Student: Which surface of the target does this minibinder cover? The target is a RusA family crossover junction endodeoxyribonuclease from Paracoccaceae.

Target: MMFEVPGKPVPKARPRLGRNGSVYTPATTTAFEKTVARYAKAAGVKPASGPISLEIVSEFSIPKTWTKARKSNANGQPHMCRPDLDNLTKSVLDGLNGIAFADDAQVYCVTHRKIRSADCGPGRTIVRIIE

Starting binder: GEDEMDALLTEEDWVEVDEEVLQSVFRTAARASTLEDRLRAQREGFRKIRRRMYLRKKARLAA

Predicted starting complex, target first:
Amino acid sequence: MMFEVPGKPVPKARPRLGRNGSVYTPATTTAFEKTVARYAKAAGVKPASGPISLEIVSEFSIPKTWTKARKSNANGQPHMCRPDLDNLTKSVLDGLNGIAFADDAQVYCVTHRKIRSADCGPGRTIVRIIE
Amino acid sequence: GEDEMDALLTEEDWVEVDEEVLQSVFRTAARASTLEDRLRAQREGFRKIRRRMYLRKKARLAA
Repeated sequence: MMFEVPGKPVPKARPRLGRNGSVYTPATTTAFEKTVARYAKAAGVKPASGPISLEIVSEFSIPKTWTKARKSNANGQPHMCRPDLDNLTKSVLDGLNGIAFADDAQVYCVTHRKIRSADCGPGRTIVRIIE
Repeated sequence: GEDEMDALLTEEDWVEVDEEVLQSVFRTAARASTLEDRLRAQREGFRKIRRRMYLRKKARLAA
């Protein structure tokens, strides 16, 4: 099963303390995780009963302010800036929890790359679920 | 253009895309015979959704 999640990739943020004493996750992180879940469901993803492997590609737009030469060299190349890869993986896994798997212990392998792309709009995330 | 869409649209807009519209994109893409063609069809469907969301949101803010 392979599907795209549109939008800028968003990393897992630490929960924050609200001014009323509540604990909350920033709205952008919550929205991204919901988008992952909704788009996985719409693509036909169902919870696996056994072990699963994930292949994830996070695509980031190339800054428009970069020189023409720098933009050309960046396409398809590693994204070497924040957000950190591990936090991107966490946000995708949290979005898939209860959608692709009931227990994240079922996930025994994750391959995750983050790259610059000339043709991703504001960004996108490609997810492949291998049972 | 693209800059205006990037500035106006947020992740909250993507999470609120109508379920029937979203399912239609994935149903259409599922007709493709290869994974590459399926992803390309999904991308085209999402480009259309992004443009429609932008135009609708821009119209609401102008009203």

Tutor: It covers one face of a helix, along with neighboring strands and loops. The structures are models, and every binding effect is predicted from them rather than measured.

Student: Would you keep or drop a binder variant with Phe26 to Ile?

Tutor: Drop it; predicted binding suffers badly. Phe26 rests against the target's Tyr39, Ala42 and Ala43, and with Ile the binder has no reliable placement. A smaller, branched side chain probably can't cover that patch as a ring does.

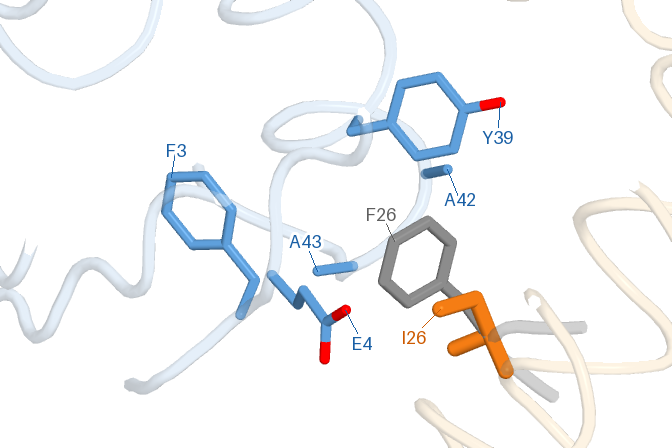
Phe26 to Ile near target Tyr39, Ala42 and Ala43, with the old side chain gray, the new one orange and target residues blue. Here and below, any dashes link polar atoms that lie close in one sampled model; the text goes by what most predictions agree on, which may be fewer bonds.

Student: What's the effect of Val17 to Tyr?

Tutor: Negative, and strongly so in the prediction. Val17 sits in a loop, its backbone hydrogen-bonded to target Arg38. No convincing complex emerges with Tyr, perhaps because its bulk displaces the loop.

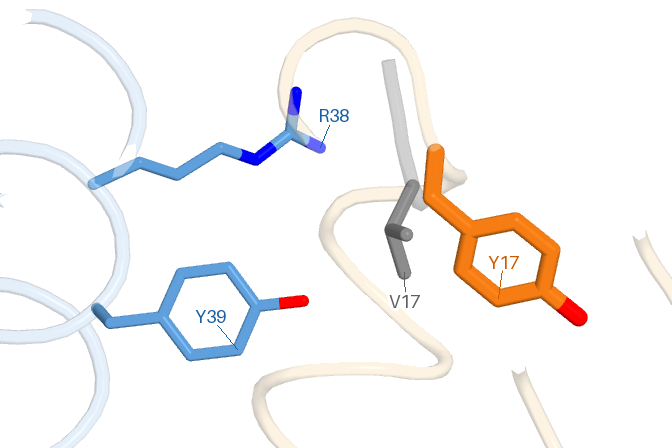
Val17 to Tyr beside target Arg38 and Tyr39.

Student: Any benefit from combining Val15 to Ala, Glu19 to Asn, Leu22 to Gln and Arg50 to Met?

Tutor: None; it's a major predicted liability. On the target, Val15 meets Lys34 and Arg38, Glu19 grazes Arg38, Leu22 lies against Tyr39, and Arg50 touches Pro122. The variant's placement is uncertain. Lost hydrophobic packing could be responsible, but no mutation can be singled out.

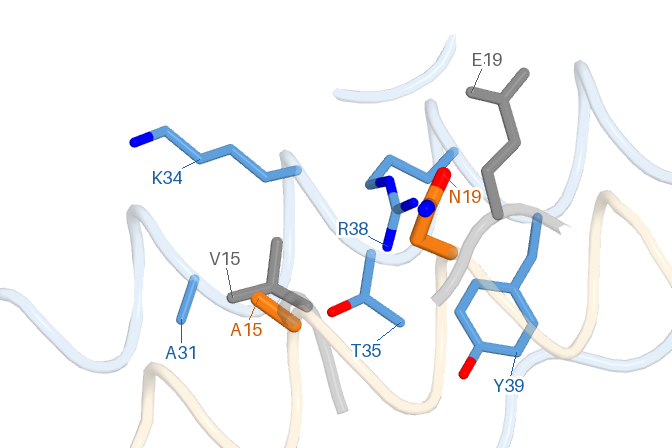
Val15 to Ala and Glu19 to Asn, overlaid on the parent's pose near target Lys34 and Arg38.

Student: Would Trp14 to Ile make a stronger or weaker binder?

Tutor: Much weaker, as modelled. Trp14, in the second helix, leans on target Pro6 while its backbone hydrogen-bonds to target Tyr39. Ile yields no dependable binding mode, suggesting that the broad indole helps seat this helix.

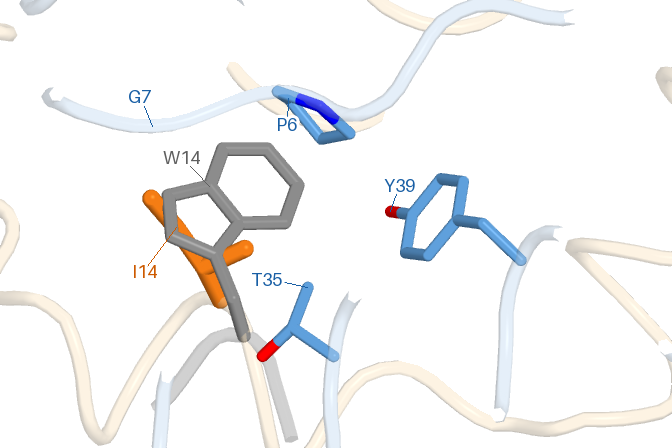
Trp14 to Ile among target Pro6, Gly7, Thr35 and Tyr39.

Student: Keep or drop Phe46 to Tyr?

Tutor: Either way; predicted binding hardly shifts, so the parent sequence stays. Both rings reach from the fourth helix to target Glu4, Pro6 and Tyr39. Tyr adds a hydrogen bond to Glu4's backbone, which may only repay the cost of taking its hydroxyl out of water.

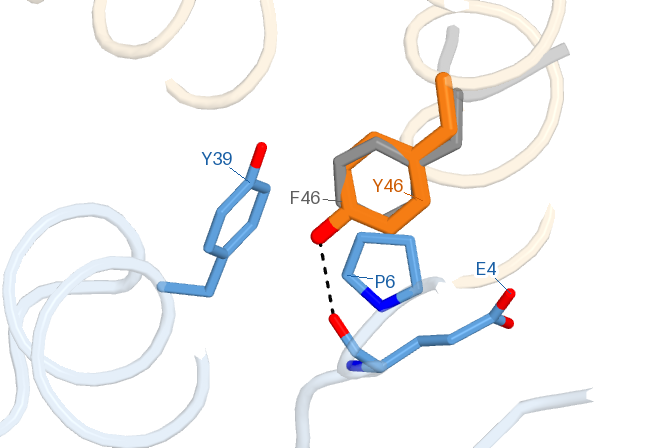
Phe46 to Tyr beside target Glu4, Pro6 and Tyr39.

Student: What's the joint effect of Leu22 to Met, Leu35 to Trp, Arg43 to Tyr and Phe46 to Trp?

Tutor: Sharply negative, by prediction. On the target, Leu22 and Phe46 share Tyr39, Leu35 skims Met2 and Arg128, and Arg43 pairs with Glu4. The variant finds no credible fit. The large rings may crowd the fourth helix's face, though their separate effects are unknown.

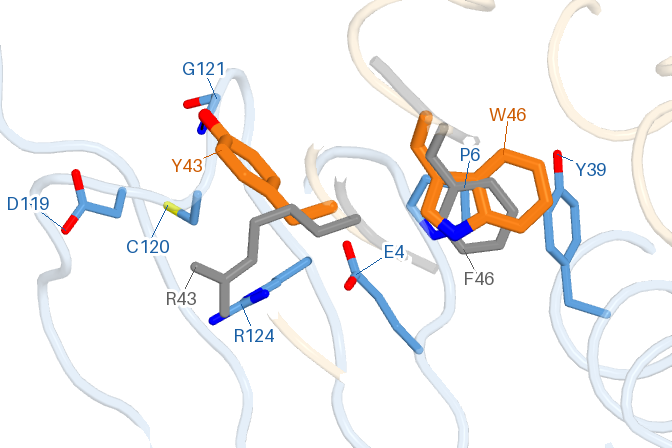
Arg43 to Tyr and Phe46 to Trp near target Glu4, Pro6, Tyr39 and Arg124.

Student: Any binding benefit from Val15 to Ile?

Tutor: None; it's a predicted liability. Ile keeps Val's contacts with target Lys34 and Arg38 and adds Ala31 and Thr35. Elsewhere, contacts come and go, with binder Glu11 leaving target Val10 and binder Leu39 leaving target Phe3. These exchanges don't clearly explain the decline.

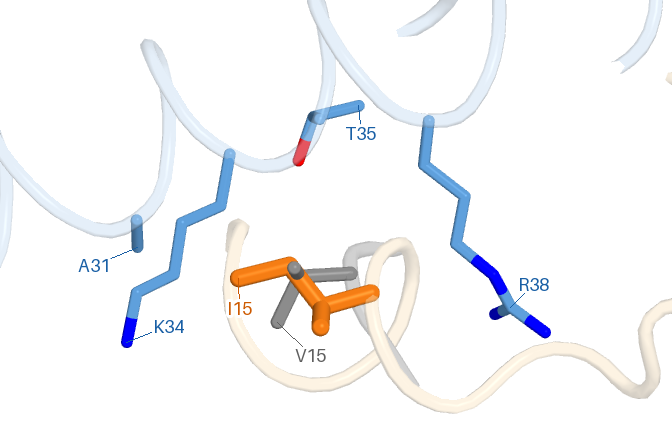
Val15 to Ile beside target Ala31, Lys34, Thr35 and Arg38.

Student: Stronger or weaker with Leu35 to Glu?

Tutor: Stronger in the prediction, and this becomes the parent sequence. Leu only brushes target Met2 and Arg128, whereas Glu settles against Met2 and forms a salt bridge with Arg128. Complementary charge seems to serve this end of the fourth helix better than a loosely engaged hydrophobic group.

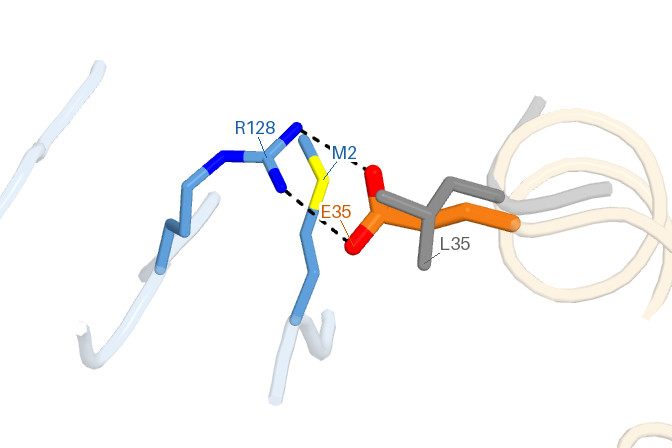
Leu35 to Glu beside target Met2 and Arg128.

Student: Would you keep or drop Glu11 to Met?

Tutor: Keep it; predicted binding improves, so it joins the parent sequence. Glu11, in the second helix, touches target Val10. Met instead nestles among target Gly7, Ala31, Phe32 and Thr35, a largely nonpolar site that probably prefers a flexible, uncharged chain.

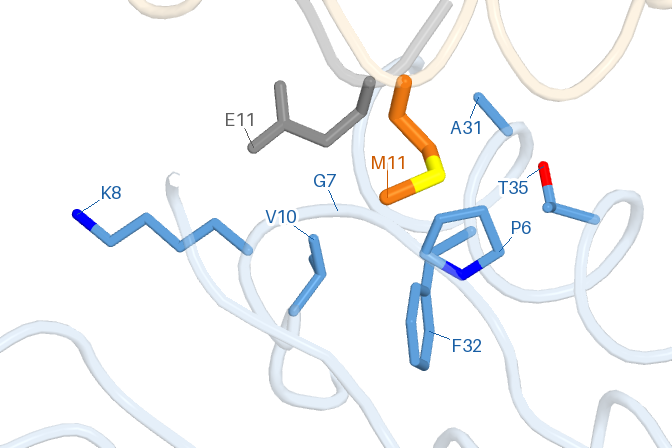
Glu11 to Met among target Gly7, Val10, Ala31, Phe32 and Thr35.

Student: What does Arg43 to Ser do for binding?

Tutor: Positive is the prediction, and it's carried forward. Arg43 presses against target Arg124, bringing like charges together. Ser hydrogen-bonds to both Arg124 and target Glu4, so the gain plausibly comes from trading repulsion for a compact polar link.

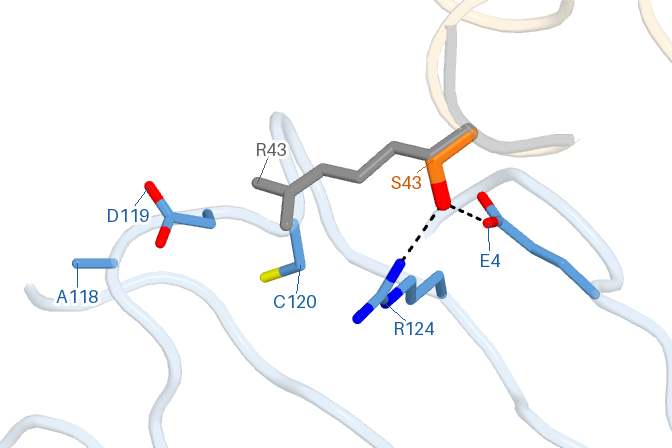
Arg43 to Ser near target Glu4 and Arg124.

Student: Any benefit from Val15 to Pro, Gln23 to Lys, Phe26 to Tyr and Arg56 to Glu together?

Tutor: Yes, a predicted benefit, and all four enter the parent sequence. Pro15 retains the contacts with target Lys34 and Arg38 and adds Ala31. Lys23 lies against target Ala42, which Gln scarcely reaches. Tyr26 preserves the ring's packing and hydrogen-bonds to the backbone of target Glu4. Position 56 has no lasting contact either way. The closer fit may help, but the credit belongs to the set.

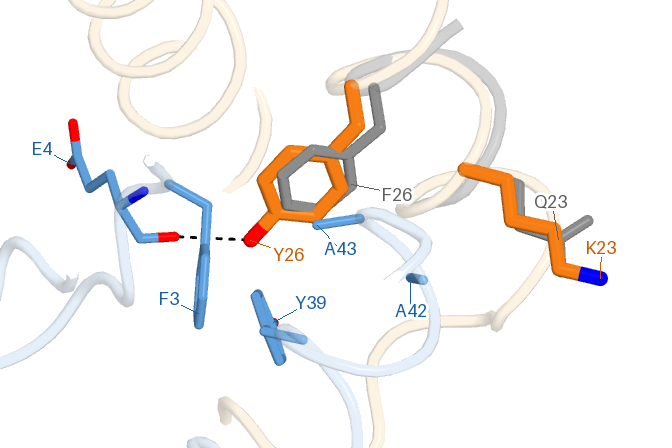
Phe26 to Tyr and Gln23 to Lys near target Glu4, Tyr39, Ala42 and Ala43.

Student: Would Glu12 to Phe, Glu16 to Leu, Leu22 to Tyr and Tyr26 to Leu give a stronger or weaker binder?

Tutor: Far weaker, as computed. Glu12 touches target Ala31, Glu16 grazes target Arg38, and Leu22 and Tyr26 cover target Tyr39 and Ala42. The variant can't be placed with confidence. Losing the ring at 26 is a reasonable suspect, given the Ile result, but the other mutations may contribute.

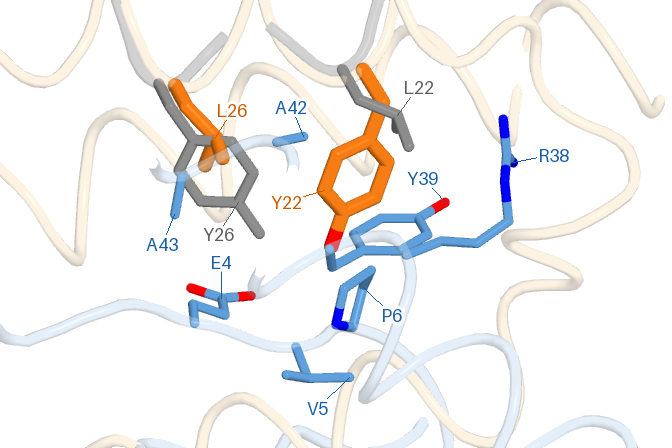
Tyr26 to Leu and Leu22 to Tyr, overlaid on the parent's pose near target Glu4, Tyr39 and Ala42.

Student: Keep or drop Glu2 to Asp?

Tutor: Either way; expected binding is about the same, and the parent sequence stands. Glu2, in the first helix, hardly reaches target Lys64, and the shorter Asp makes no consistent contact. There seems little to lose here.

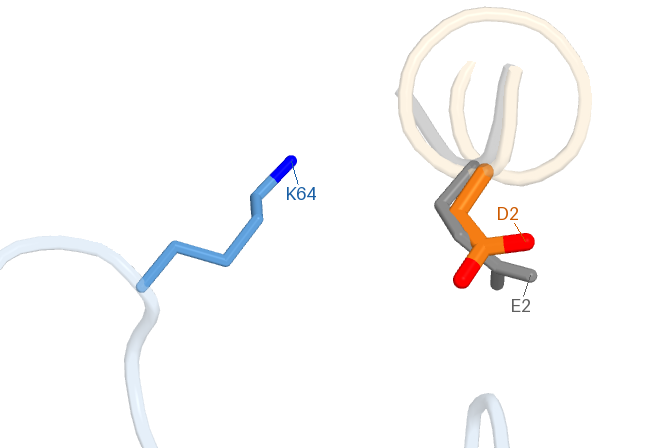
Glu2 to Asp with target Lys64.

Student: What's the effect of Glu12 to Gln?

Tutor: Neutral in the prediction, so Glu stays. Both side chains rest on target Ala31, which suggests the charge is dispensable when size and polarity are preserved.

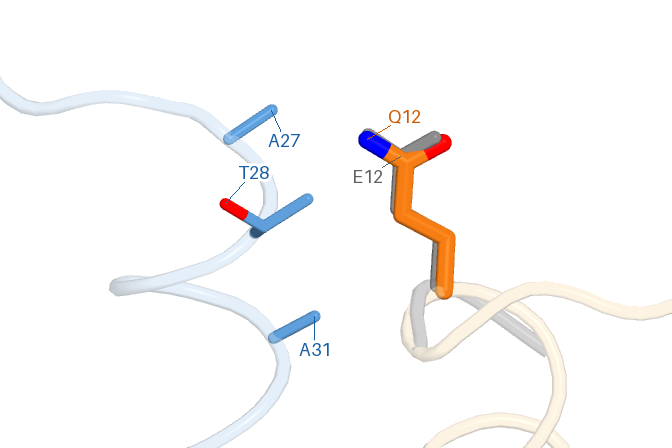
Glu12 to Gln near target Ala27, Thr28 and Ala31.

Student: Any benefit from Phe46 to Met?

Tutor: No predicted benefit, no harm; Phe stays. Met covers the same target residues, Glu4, Pro6 and Tyr39, so this site apparently needs filling without requiring a ring.

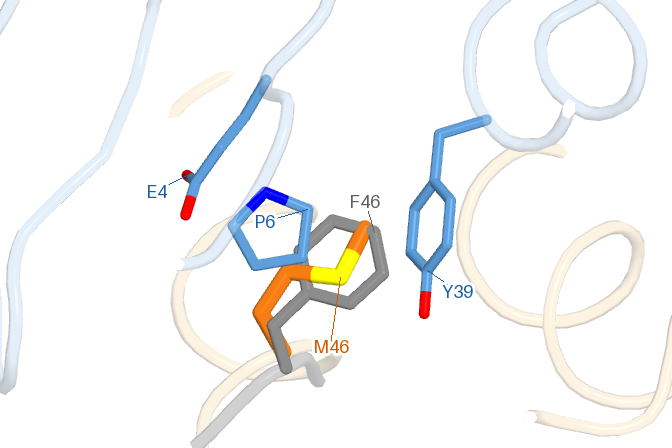
Phe46 to Met beside target Glu4, Pro6 and Tyr39.

Student: Stronger or weaker with Glu12 to Leu?

Tutor: Much weaker, by prediction. Position 12 moves from target Ala31 to Val10, binder Met11 loses target Gly7 and Val10, and binder Asp3 loses its salt bridge to target Lys64. Leu may compete with Met11 for nonpolar surface and pull the helix out of position.

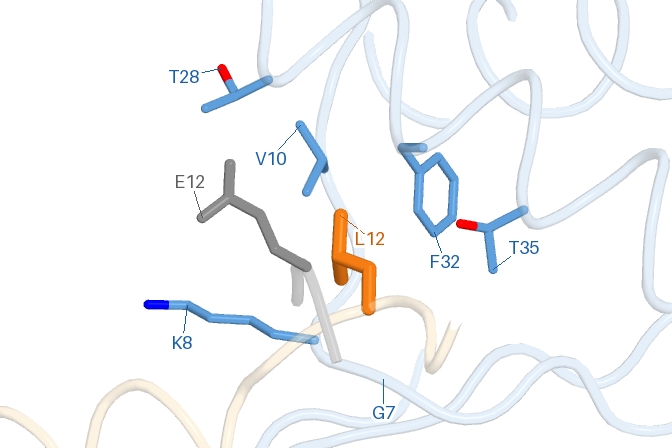
Glu12 to Leu near target Gly7, Val10 and Phe32, with the parent binder overlaid on the new pose.

Student: Would you keep or drop Tyr26 to Val?

Tutor: Drop it; modelled binding falls steeply. Val still touches target Ala42 but gives up Tyr39, Ala43 and the hydrogen bond to Glu4. Binder Trp14 also loses its backbone bond to Tyr39. As with Ile, a branched aliphatic chain appears to be a poor substitute for the ring.

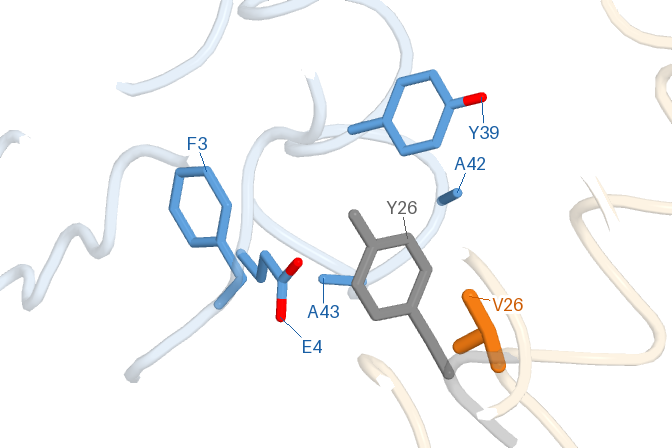
Tyr26 to Val near target Glu4, Tyr39, Ala42 and Ala43.

Student: What's the effect of Leu39 to Phe?

Tutor: Strongly negative, as predicted, so Leu stays. From the fourth helix, Leu sits on the target's strands at Met2 and Ile126. Phe keeps both and adds Glu4, so the contacts don't explain the loss, though the ring may be too bulky.

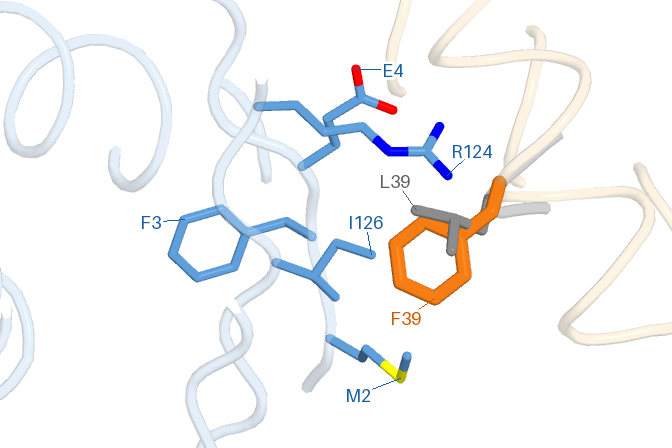
Leu39 to Phe beside target Met2, Glu4 and Ile126.

Student: Which design comes out best overall?

Tutor: The one carrying Glu11 to Met, Val15 to Pro, Gln23 to Lys, Phe26 to Tyr, Leu35 to Glu, Arg43 to Ser and Arg56 to Glu. It is predicted to bind far better than the start, with a confidently modelled interface.

Its sequence: GEDEMDALLTMEDWPEVDEEVLKSVYRTAARASTEEDRLRAQSEGFRKIRRRMYLEKKARLAA

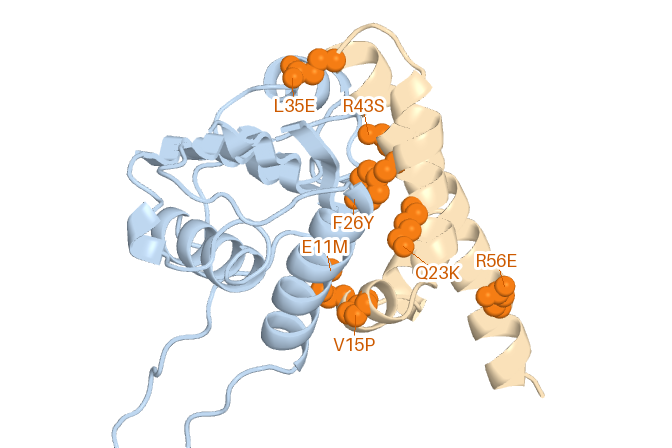
The final complex, with the target pale blue, the binder pale orange and side chains that differ from the start as orange spheres.

Student: So what does this target want from a binder?

Tutor: The predictions favor hydrophobic cover around target Tyr39, supplied by binder Trp14, Leu22, an aromatic ring at 26, and Phe, Tyr or Met at 46. Alongside, they favor Met11 in the nonpolar site by target Phe32 and Leu39 on the strands, while the backbones of Pro15 and Val17 hold target Arg38. At the polar edge, they prefer Glu35 opposite target Arg128 and a small Ser43 linking target Glu4 and Arg124.

They argue against branched aliphatic replacements at binder positions 14 and 26, and against enlarging 15 to Ile, 17 to Tyr or 39 to Phe. They also favor keeping position 12 polar and keeping positive charge away from target Arg124.